Designing a minibinder against a truncated hemoglobin

A proline sits in a loop on the target's surface, its nonpolar ring flanked by acidic residues, with helices on either side. The target is a group 1 truncated hemoglobin from Halomonadaceae, and the binder is a helical protein of 74 residues. All structures and binding outcomes here are computed, so they may not hold in an experiment.

Target sequence: MHVHRYATPLLLALWLTGCAAQDATQPSLYTRLGGMSTIDNVVENMLYRVADDPEVVVFFANTNIDHFAEAFATQLCDISDGPCQYDGPPMDRAHQHMGINDAHFNRVVEYLADAMEEEGVPLAEQNELLGRLAPLYEDIMRRQ

Starting binder: MEREFSVEKHQRALREMAENGSEEEAERFIRAFASIAGYLERRAERNGSSSRRLRRLRRALRALLIFLFFLLYL

A model of the two together, with the target as the first chain:
């Protein structure tokens, strides 16, 4: 009786191990986005859209664009569980000089989403990334 | 359709800045636009690529600089 019953607990342990293995085998958001090349292309595409908007572009007047693009790409890589570590200042200090209000912030977020769509990122992955970014955007808006 | 850059929006914004007497605001606008264009140019050079979108952006920058000169000096 006990010998056959112990085989049953092993099957239950396999199921629990299977759940952990399923989590471990699920690709990171970074991989599902398309990796660093996709992230770099998304940032580029977003900047084309910013340049096309006279009301938004002015907030980049005092921004080092090379530094912004690199830092933002690194942040996207990090927050999506990629092989990057964002070492920059807290978000509220990183954006303090931009002076973004609610309406212009929302348009930048739209441009990020539009950039992901144009680069072929599936909608579920777009929404997951935006969800991870949302707390950082709240910090920026509080500093306004 | 294709999202192509149109310079008319930017010229309208610059005219409004000139009408309000805001030369400094117009210069900041052009600086921001030029900075983004410069980044995109350098990225294209690193990737060994060229695009219609980038060429349009370069032409727009040139047009905006000429247009701004006209607004400030005429």
């Amino acid at each position: 009786m006990h010998v056959h019953r112990y085989a049953t607990p092993l099957l239950l342990a396999l199921w629990l191990t299977g759940c952990a293995a399923q989590d471990a085998t699920q690709p990171s958001l970074y991989t599902r986005l398309g990796g660093m090349s996709t992230i770099d292309n998304v940032v580029e595409n977003m900047l084309y859209r910013v340049a096309d908007d006279p009301e938004v572009v002015v907030f980049f007047a005092n921004t080092n664009i090379d530094h912004f693009a690199e830092a933002f790409a690194t942040q996207l890589c990090d927050i999506s569980d990629g092989p990057c570590q964002y070492d920059g200042p807290p978000m509220d200090r990183a954006h303090q000089h931009m002076g973004i209000n609610d309406a212009h912030f929302n348009r930048v977020v739209e441009y990020l989403a539009d950039a992901m769509e144009e680069e072929g990122v599936p909608l579920a992955e777009q929404n997951e990334l935006l969800g991870r970014l949302a707390p950082l955007y709240e910090d920026i808006m509080r500093r306004q | 359709m294709e999202r192509e850059f149109s310079v008319e929006k930017h010229q309208r914004a610059l005219r409004e800045m000139a009408e309000n007497g805001s030369e400094e605001e117009a210069e900041r606008f052009i600086r921001a636009f030029a900075s983004i264009a410069g980044y995109l140019e350098r990225r294209a050079e690193r990737n060994g690529s060229s695009s219609r979108r980038l060429r349009r952006l370069r032409r727009a920058l040139r047009a905006l600089l000429i247009f701004l000169f006209f607004l400030l000096y005429l």

That proline is Pro54. The binder's first helix lies beside it, the second runs across the target's Val57, Leu47 and Ile65 toward Asp66 and Glu44, and the third meets the target's Tyr48. Mutations are always in the binder. Each mutant is made from, and compared with, the best design so far.

The first mutant, A13K with I36R, scores far below the starting design. The binder's Ala13 only grazes the target's Pro54, while Ile36 rests against the target's Leu47 and Ile65. The mutant has no reliable placement, plausibly because a charged arginine suits that nonpolar patch poorly, although the lysine may contribute.

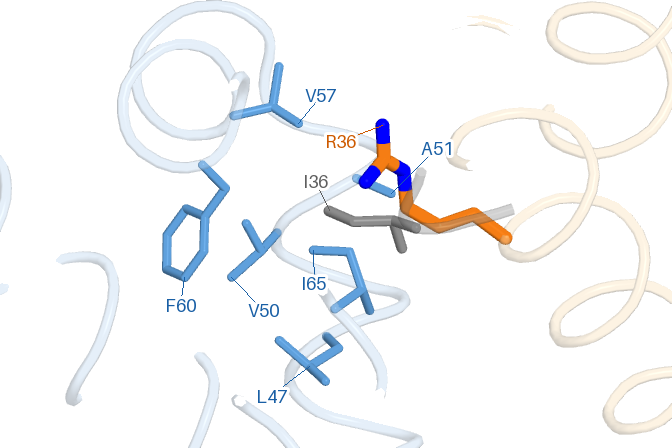
I36R near the target's Leu47 and Ile65, with the old side chain gray, the new one orange and target residues blue. Only one of the repeated predictions is pictured each time, with dashes for its possible hydrogen bonds; some don't hold up in repeat predictions, and the text doesn't count them.

H10S with I36D is predicted to be very harmful. The binder's His10 hydrogen-bonds to the backbone of the target's Ala51 and touches Asp52 and Pro54. Serine may be too short to do the same, and aspartate brings a charge to the nonpolar patch. With no dependable model of the complex, either could be responsible.

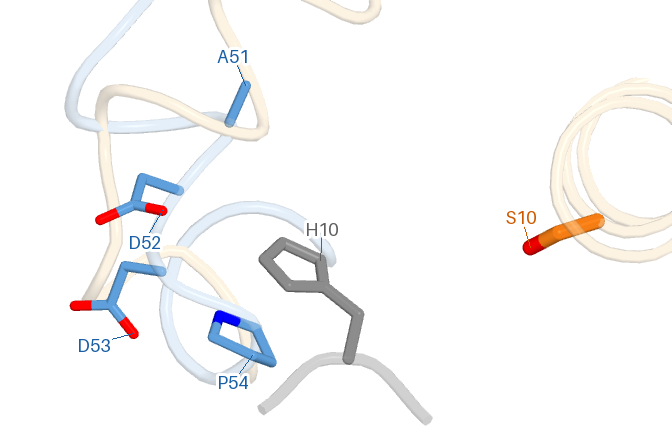
H10S, overlaid on the earlier design's pose, beside the target's Ala51, Asp52 and Pro54.

With H10W, F33I and R53G, predicted affinity is much lower. Tryptophan keeps the bond to the target's Ala51 backbone but loses the contacts with Asp52 and Pro54. The binder's residue 33 shifts from the target's Ala51 to Val57. Glycine gives up Arg53's salt bridge to the target's Glu118 and most of its contact with Tyr48, and may also loosen the helix.

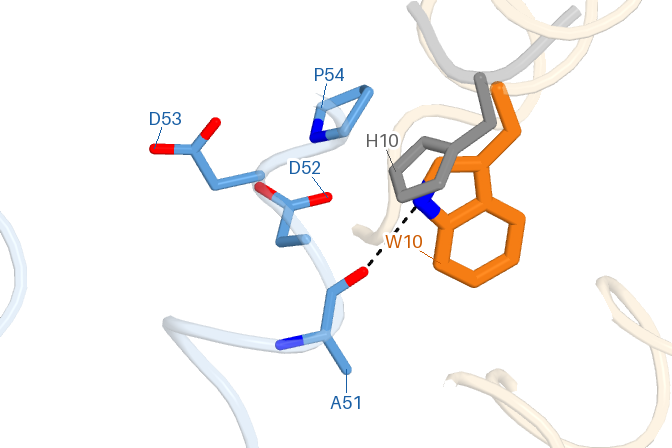
H10W beside the target's Ala51, Asp52 and Pro54.

The combination R28E, F29M and L40R scores far below the starting design. The binder's residue 28 still touches the target's Ala61. Methionine reaches the target's Pro54 and Val58 but misses Val57, which the phenyl ring also covered. The new Arg40 gains a salt bridge to the target's Glu44, while the binder's Arg53 loses its contacts. An added ion pair does not guarantee a better interface.

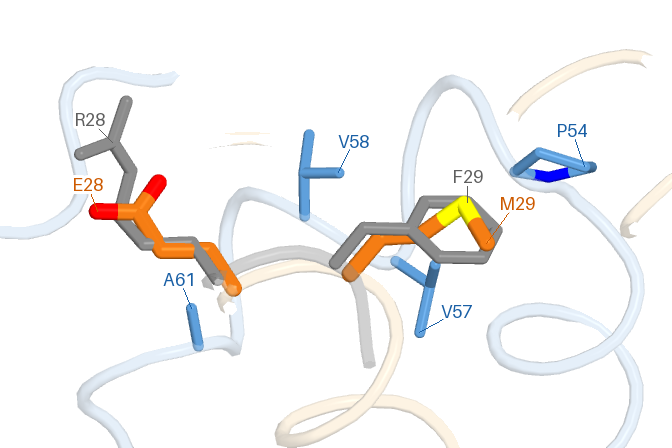
F29M and R28E with the target's Pro54, Val57, Val58 and Ala61.

K9A with Y39L gives a much lower predicted affinity. Alanine touches the target's Pro54 but loses the lysine's salt bridge and hydrogen bond to Asp52. The binder's Tyr39 spans the target's Leu47, Ile65, Asp66 and Ala69, whereas leucine reaches only Ile65 and Asp66. Both smaller side chains cover less of the target, which may explain the drop.

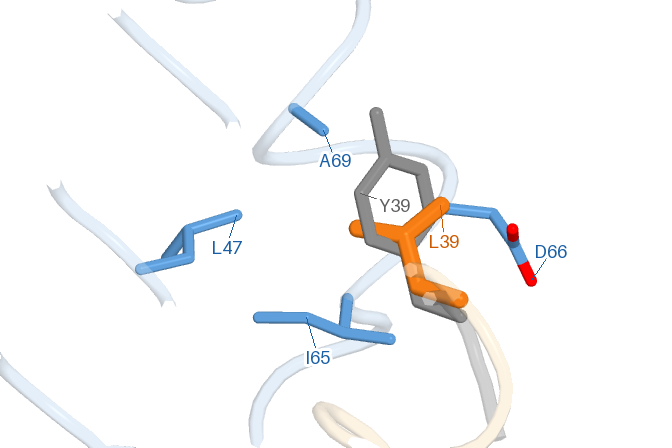
Y39L with the target's Leu47, Ile65, Asp66 and Ala69.

F33Y, R42S and L57V together are predicted to be harmless, scoring about level with the starting design, which stays in place. Tyrosine keeps the contact with the target's Ala51, and valine keeps the one with Tyr48. Serine drops Arg42's salt bridge to the target's Asp66. That pair seems dispensable, though a new bridge from the binder's Arg56 to the target's Asp52 could be compensating.

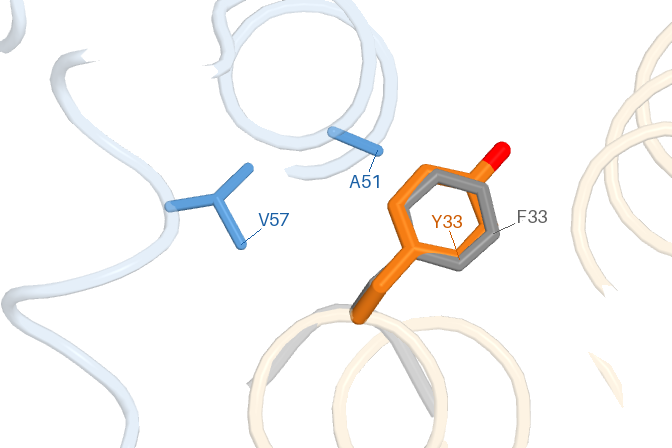
F33Y near the target's Ala51 and Val57.

Y39I, R42I and R43A make a mutant that scores far below the starting design. It cannot be placed with confidence. Besides the tyrosine ring and the bridge to the target's Asp66, it removes the binder's Arg43, which touches the target's Asp40, hydrogen-bonds to Asn41 and pairs with Glu44. Since Arg42 could be replaced earlier, the other two losses are the likelier causes.

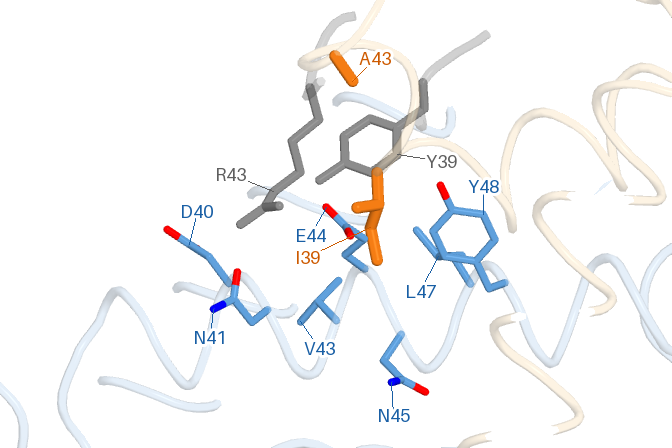
Y39I and R43A, overlaid on the earlier design's pose, near the target's Asp40, Asn41, Glu44 and Leu47.

Y39F with R53Q is predicted to be harmful, though less severely. Phenylalanine keeps all the tyrosine's neighbors on the target. Glutamine stays against the target's Tyr48 and removes the like-charge pairing with Arg49, but also loses the salt bridge to Glu118. The cost could lie in that bridge or in the missing hydroxyl.

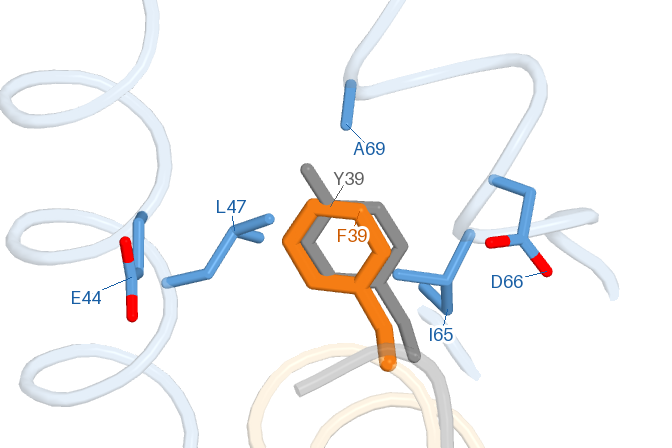
Y39F with the target's Leu47, Ile65, Asp66 and Ala69.

A32V with L54M leaves predicted affinity about unchanged and is not carried forward. Valine retains alanine's contacts with the target's Phe60 and Ala61 and trades Val57 for Ile65. The binder's residue 54 hardly reaches the target's Tyr48 as either leucine or methionine. There appears to be room for a little more bulk at position 32, with no evident gain.

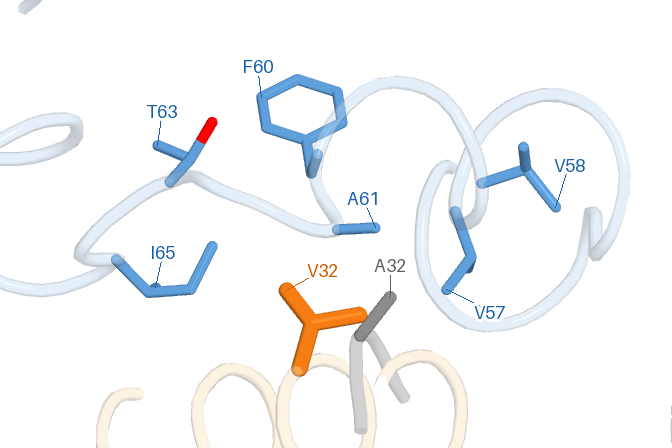
A32V among the target's Val57, Phe60, Ala61 and Ile65.

K9W, A13I and F33I together score above the starting design, and this mutant becomes the best design so far. Tryptophan gives up the lysine's bonds to the target's Asp52 and lies along Asp53, Pro54 and Glu55. Ile13 makes firm contact with the target's Pro54, and Ile33 meets Val57, while the binder's Phe5 and Ile36 now reach the target's Ala51. Better nonpolar cover around the proline is a plausible explanation, but no single mutation can take the credit. F33I also appeared in a much poorer mutant.

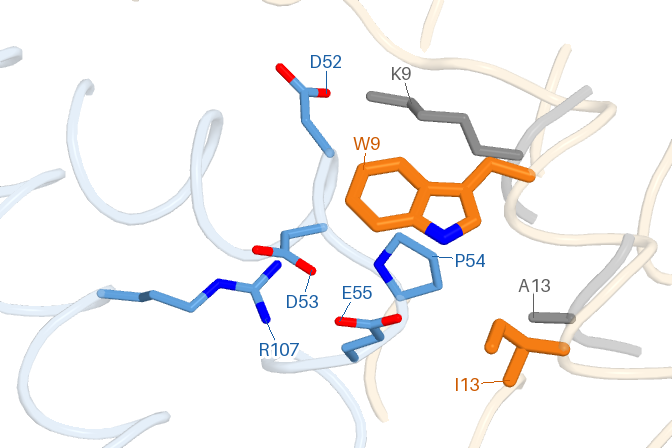
K9W and A13I around the target's Asp53, Pro54 and Glu55.

On this new background, I36H, L40V and R43A are predicted to be very harmful. No reliable pose emerges. The binder's Ile36 had been lying against the target's Leu47, Ala51 and Ile65, Leu40 against Glu44 and Tyr48, and Arg43 had been paired with Glu44. A polar ring, a shorter side chain and a lost charge disturb successive turns of one helix, and their effects cannot be separated.

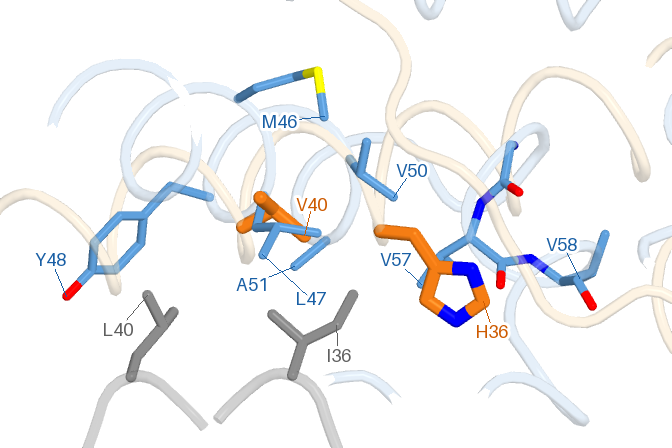
I36H and L40V, overlaid on the earlier design's pose, near the target's Leu47, Tyr48 and Ala51.

With R3K and R53H, predicted affinity is higher, and both mutations are carried forward. The binder's Arg53 had salt bridges to the target's Asp52 and Glu118 but sat near the positive Arg49. Histidine instead hydrogen-bonds to the target's Glu44 and rests against Asn45 and Tyr48. Lys3 loses the arginine's bonds to the target's Asp53 and Tyr111, and exchanges one positive neighbor, Arg107, for another, Arg49.

Nearby, the binder's Ser6 gains hydrogen bonds to the target's Asp52, and Phe5 reaches Tyr48. The gain may come from the histidine's fit or from this adjustment near the start of the chain. Charge removal alone seems an unlikely explanation, since the mutants with glycine or glutamine at position 53 scored lower.

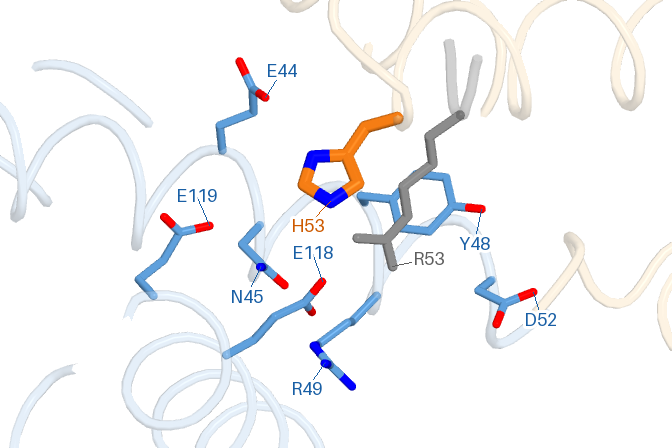
R53H with the target's Glu44, Asn45, Tyr48 and Arg49.

W9R with I33F scores far below the best design so far. Arginine forms a salt bridge to the target's Asp53 and still touches Pro54, but no longer reaches Glu55. Phenylalanine returns from the target's Val57 to Ala51, and the binder's Phe5 loses contact with the target's Tyr48 and Ala51. This suggests that Trp9, Ile33 or both contribute to the earlier gain.

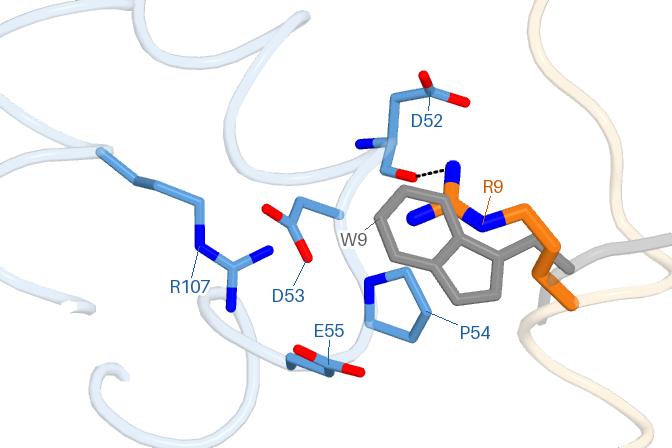
W9R beside the target's Asp53, Pro54 and Glu55.

For I36Q, S51M and R56W, predicted affinity is much lower, and the binder has no trustworthy position. Its Ser51 had only brushed the target's Glu44, and its Arg56 had leaned on Tyr48. Glutamine puts an amide against the target's Leu47, Ala51 and Ile65. Every polar replacement of Ile36 has gone with this outcome, although always alongside other mutations.

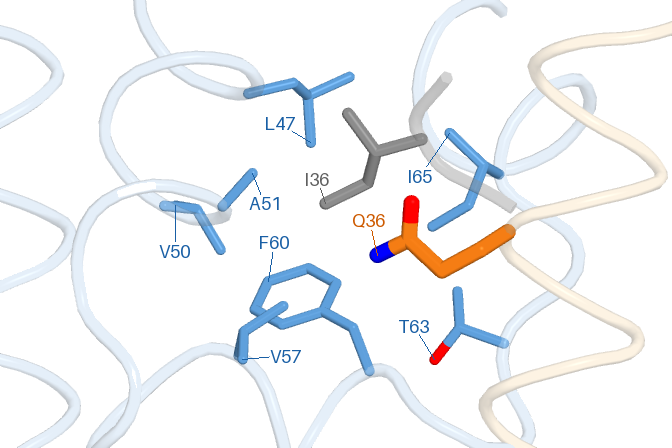
I36Q, overlaid on the earlier design's pose, near the target's Leu47, Ala51 and Ile65.

F5I with E25Q is predicted to be very harmful. The binder's Phe5 touches the target's Tyr48, Ala51 and Asp52. Isoleucine misses Ala51, and the neighboring Ser6 loses its hydrogen bonds to the target's Asp52. The binder's residue 25 has no lasting contact in either form, so the lost ring is the likelier cause.

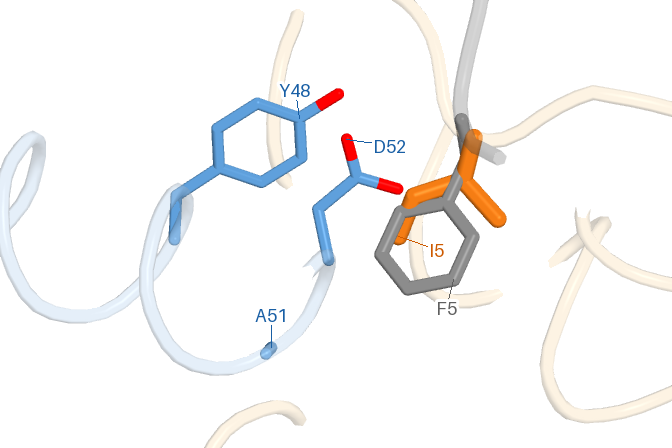
F5I with the target's Tyr48, Ala51 and Asp52.

The mutant carrying F5A and R43L scores far below the best design so far. Its pose is too uncertain to read contacts from. Alanine removes the ring beside the target's Tyr48, and leucine cannot reproduce the arginine's bonds to the target's Asn41 and Glu44, so two separate parts of the interface are probably weakened.

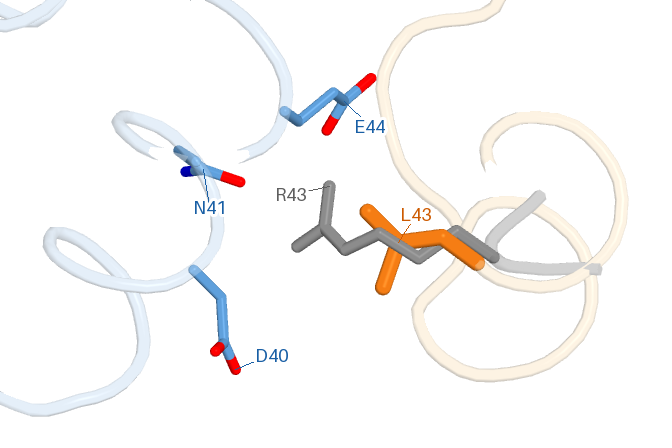
R43L near the target's Asp40, Asn41 and Glu44.

F5I with A32M also gives a much lower predicted affinity. The binder's Ala32 sits close to the target's Val57 and Ala61. The earlier F5I mutant still had a defined pose and this one does not, which hints that methionine is too long for a space that accepted valine.

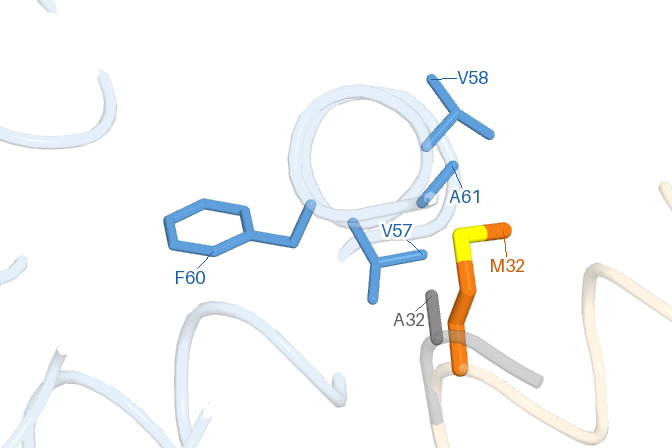
A32M among the target's Val57, Phe60 and Ala61.

F5E, I13T and F29I are together predicted to be very harmful. Glutamate makes no steady contact, perhaps repelled by the target's Asp52. Threonine still touches the target's Pro54, but Ile29 keeps only Val58, losing Pro54 and Val57. The binder's His53 also loses its hydrogen bond to the target's Glu44. Losing either aromatic ring could account for the drop.

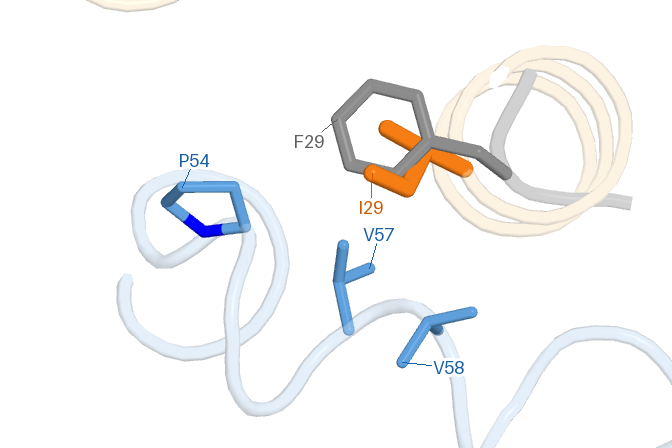
F29I with the target's Pro54, Val57 and Val58.

The best design overall carries R3K, K9W, A13I, F33I and R53H. It scores far above the starting design, and its interface is predicted with confidence.

Final binder: MEKEFSVEWHQRILREMAENGSEEEAERFIRAIASIAGYLERRAERNGSSSRHLRRLRRALRALLIFLFFLLYL

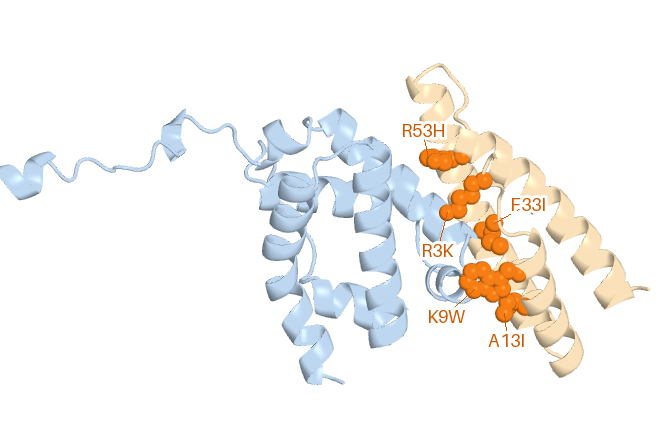
The final complex, with the target pale blue, the binder pale orange and the side chains that differ from the start as orange spheres.

The predictions favor a binder that covers the target's Pro54 and Val57 with nonpolar side chains: Trp9, Ile13, Phe29 and Ile33. They favor an aromatic ring at binder position 5, over the target's Tyr48 and Ala51, and hydrophobic Ile36 with aromatic Tyr39 against the target's Leu47 and Ile65. Binder position 32 appears to need a small residue. The favored polar contacts run from the binder's His10 to the target's Ala51 backbone, from Ser6 to Asp52, and from Arg43 and His53 to Glu44, while Arg42 seems more negotiable.

These are inferences from mutations made in groups. They argue against polar or charged residues at binder position 36, a long side chain at 32, removing the rings at 5, 29 and 39, and giving up Arg43. Although the site is acidic, the predictions do not favor trading nonpolar coverage for extra salt bridges.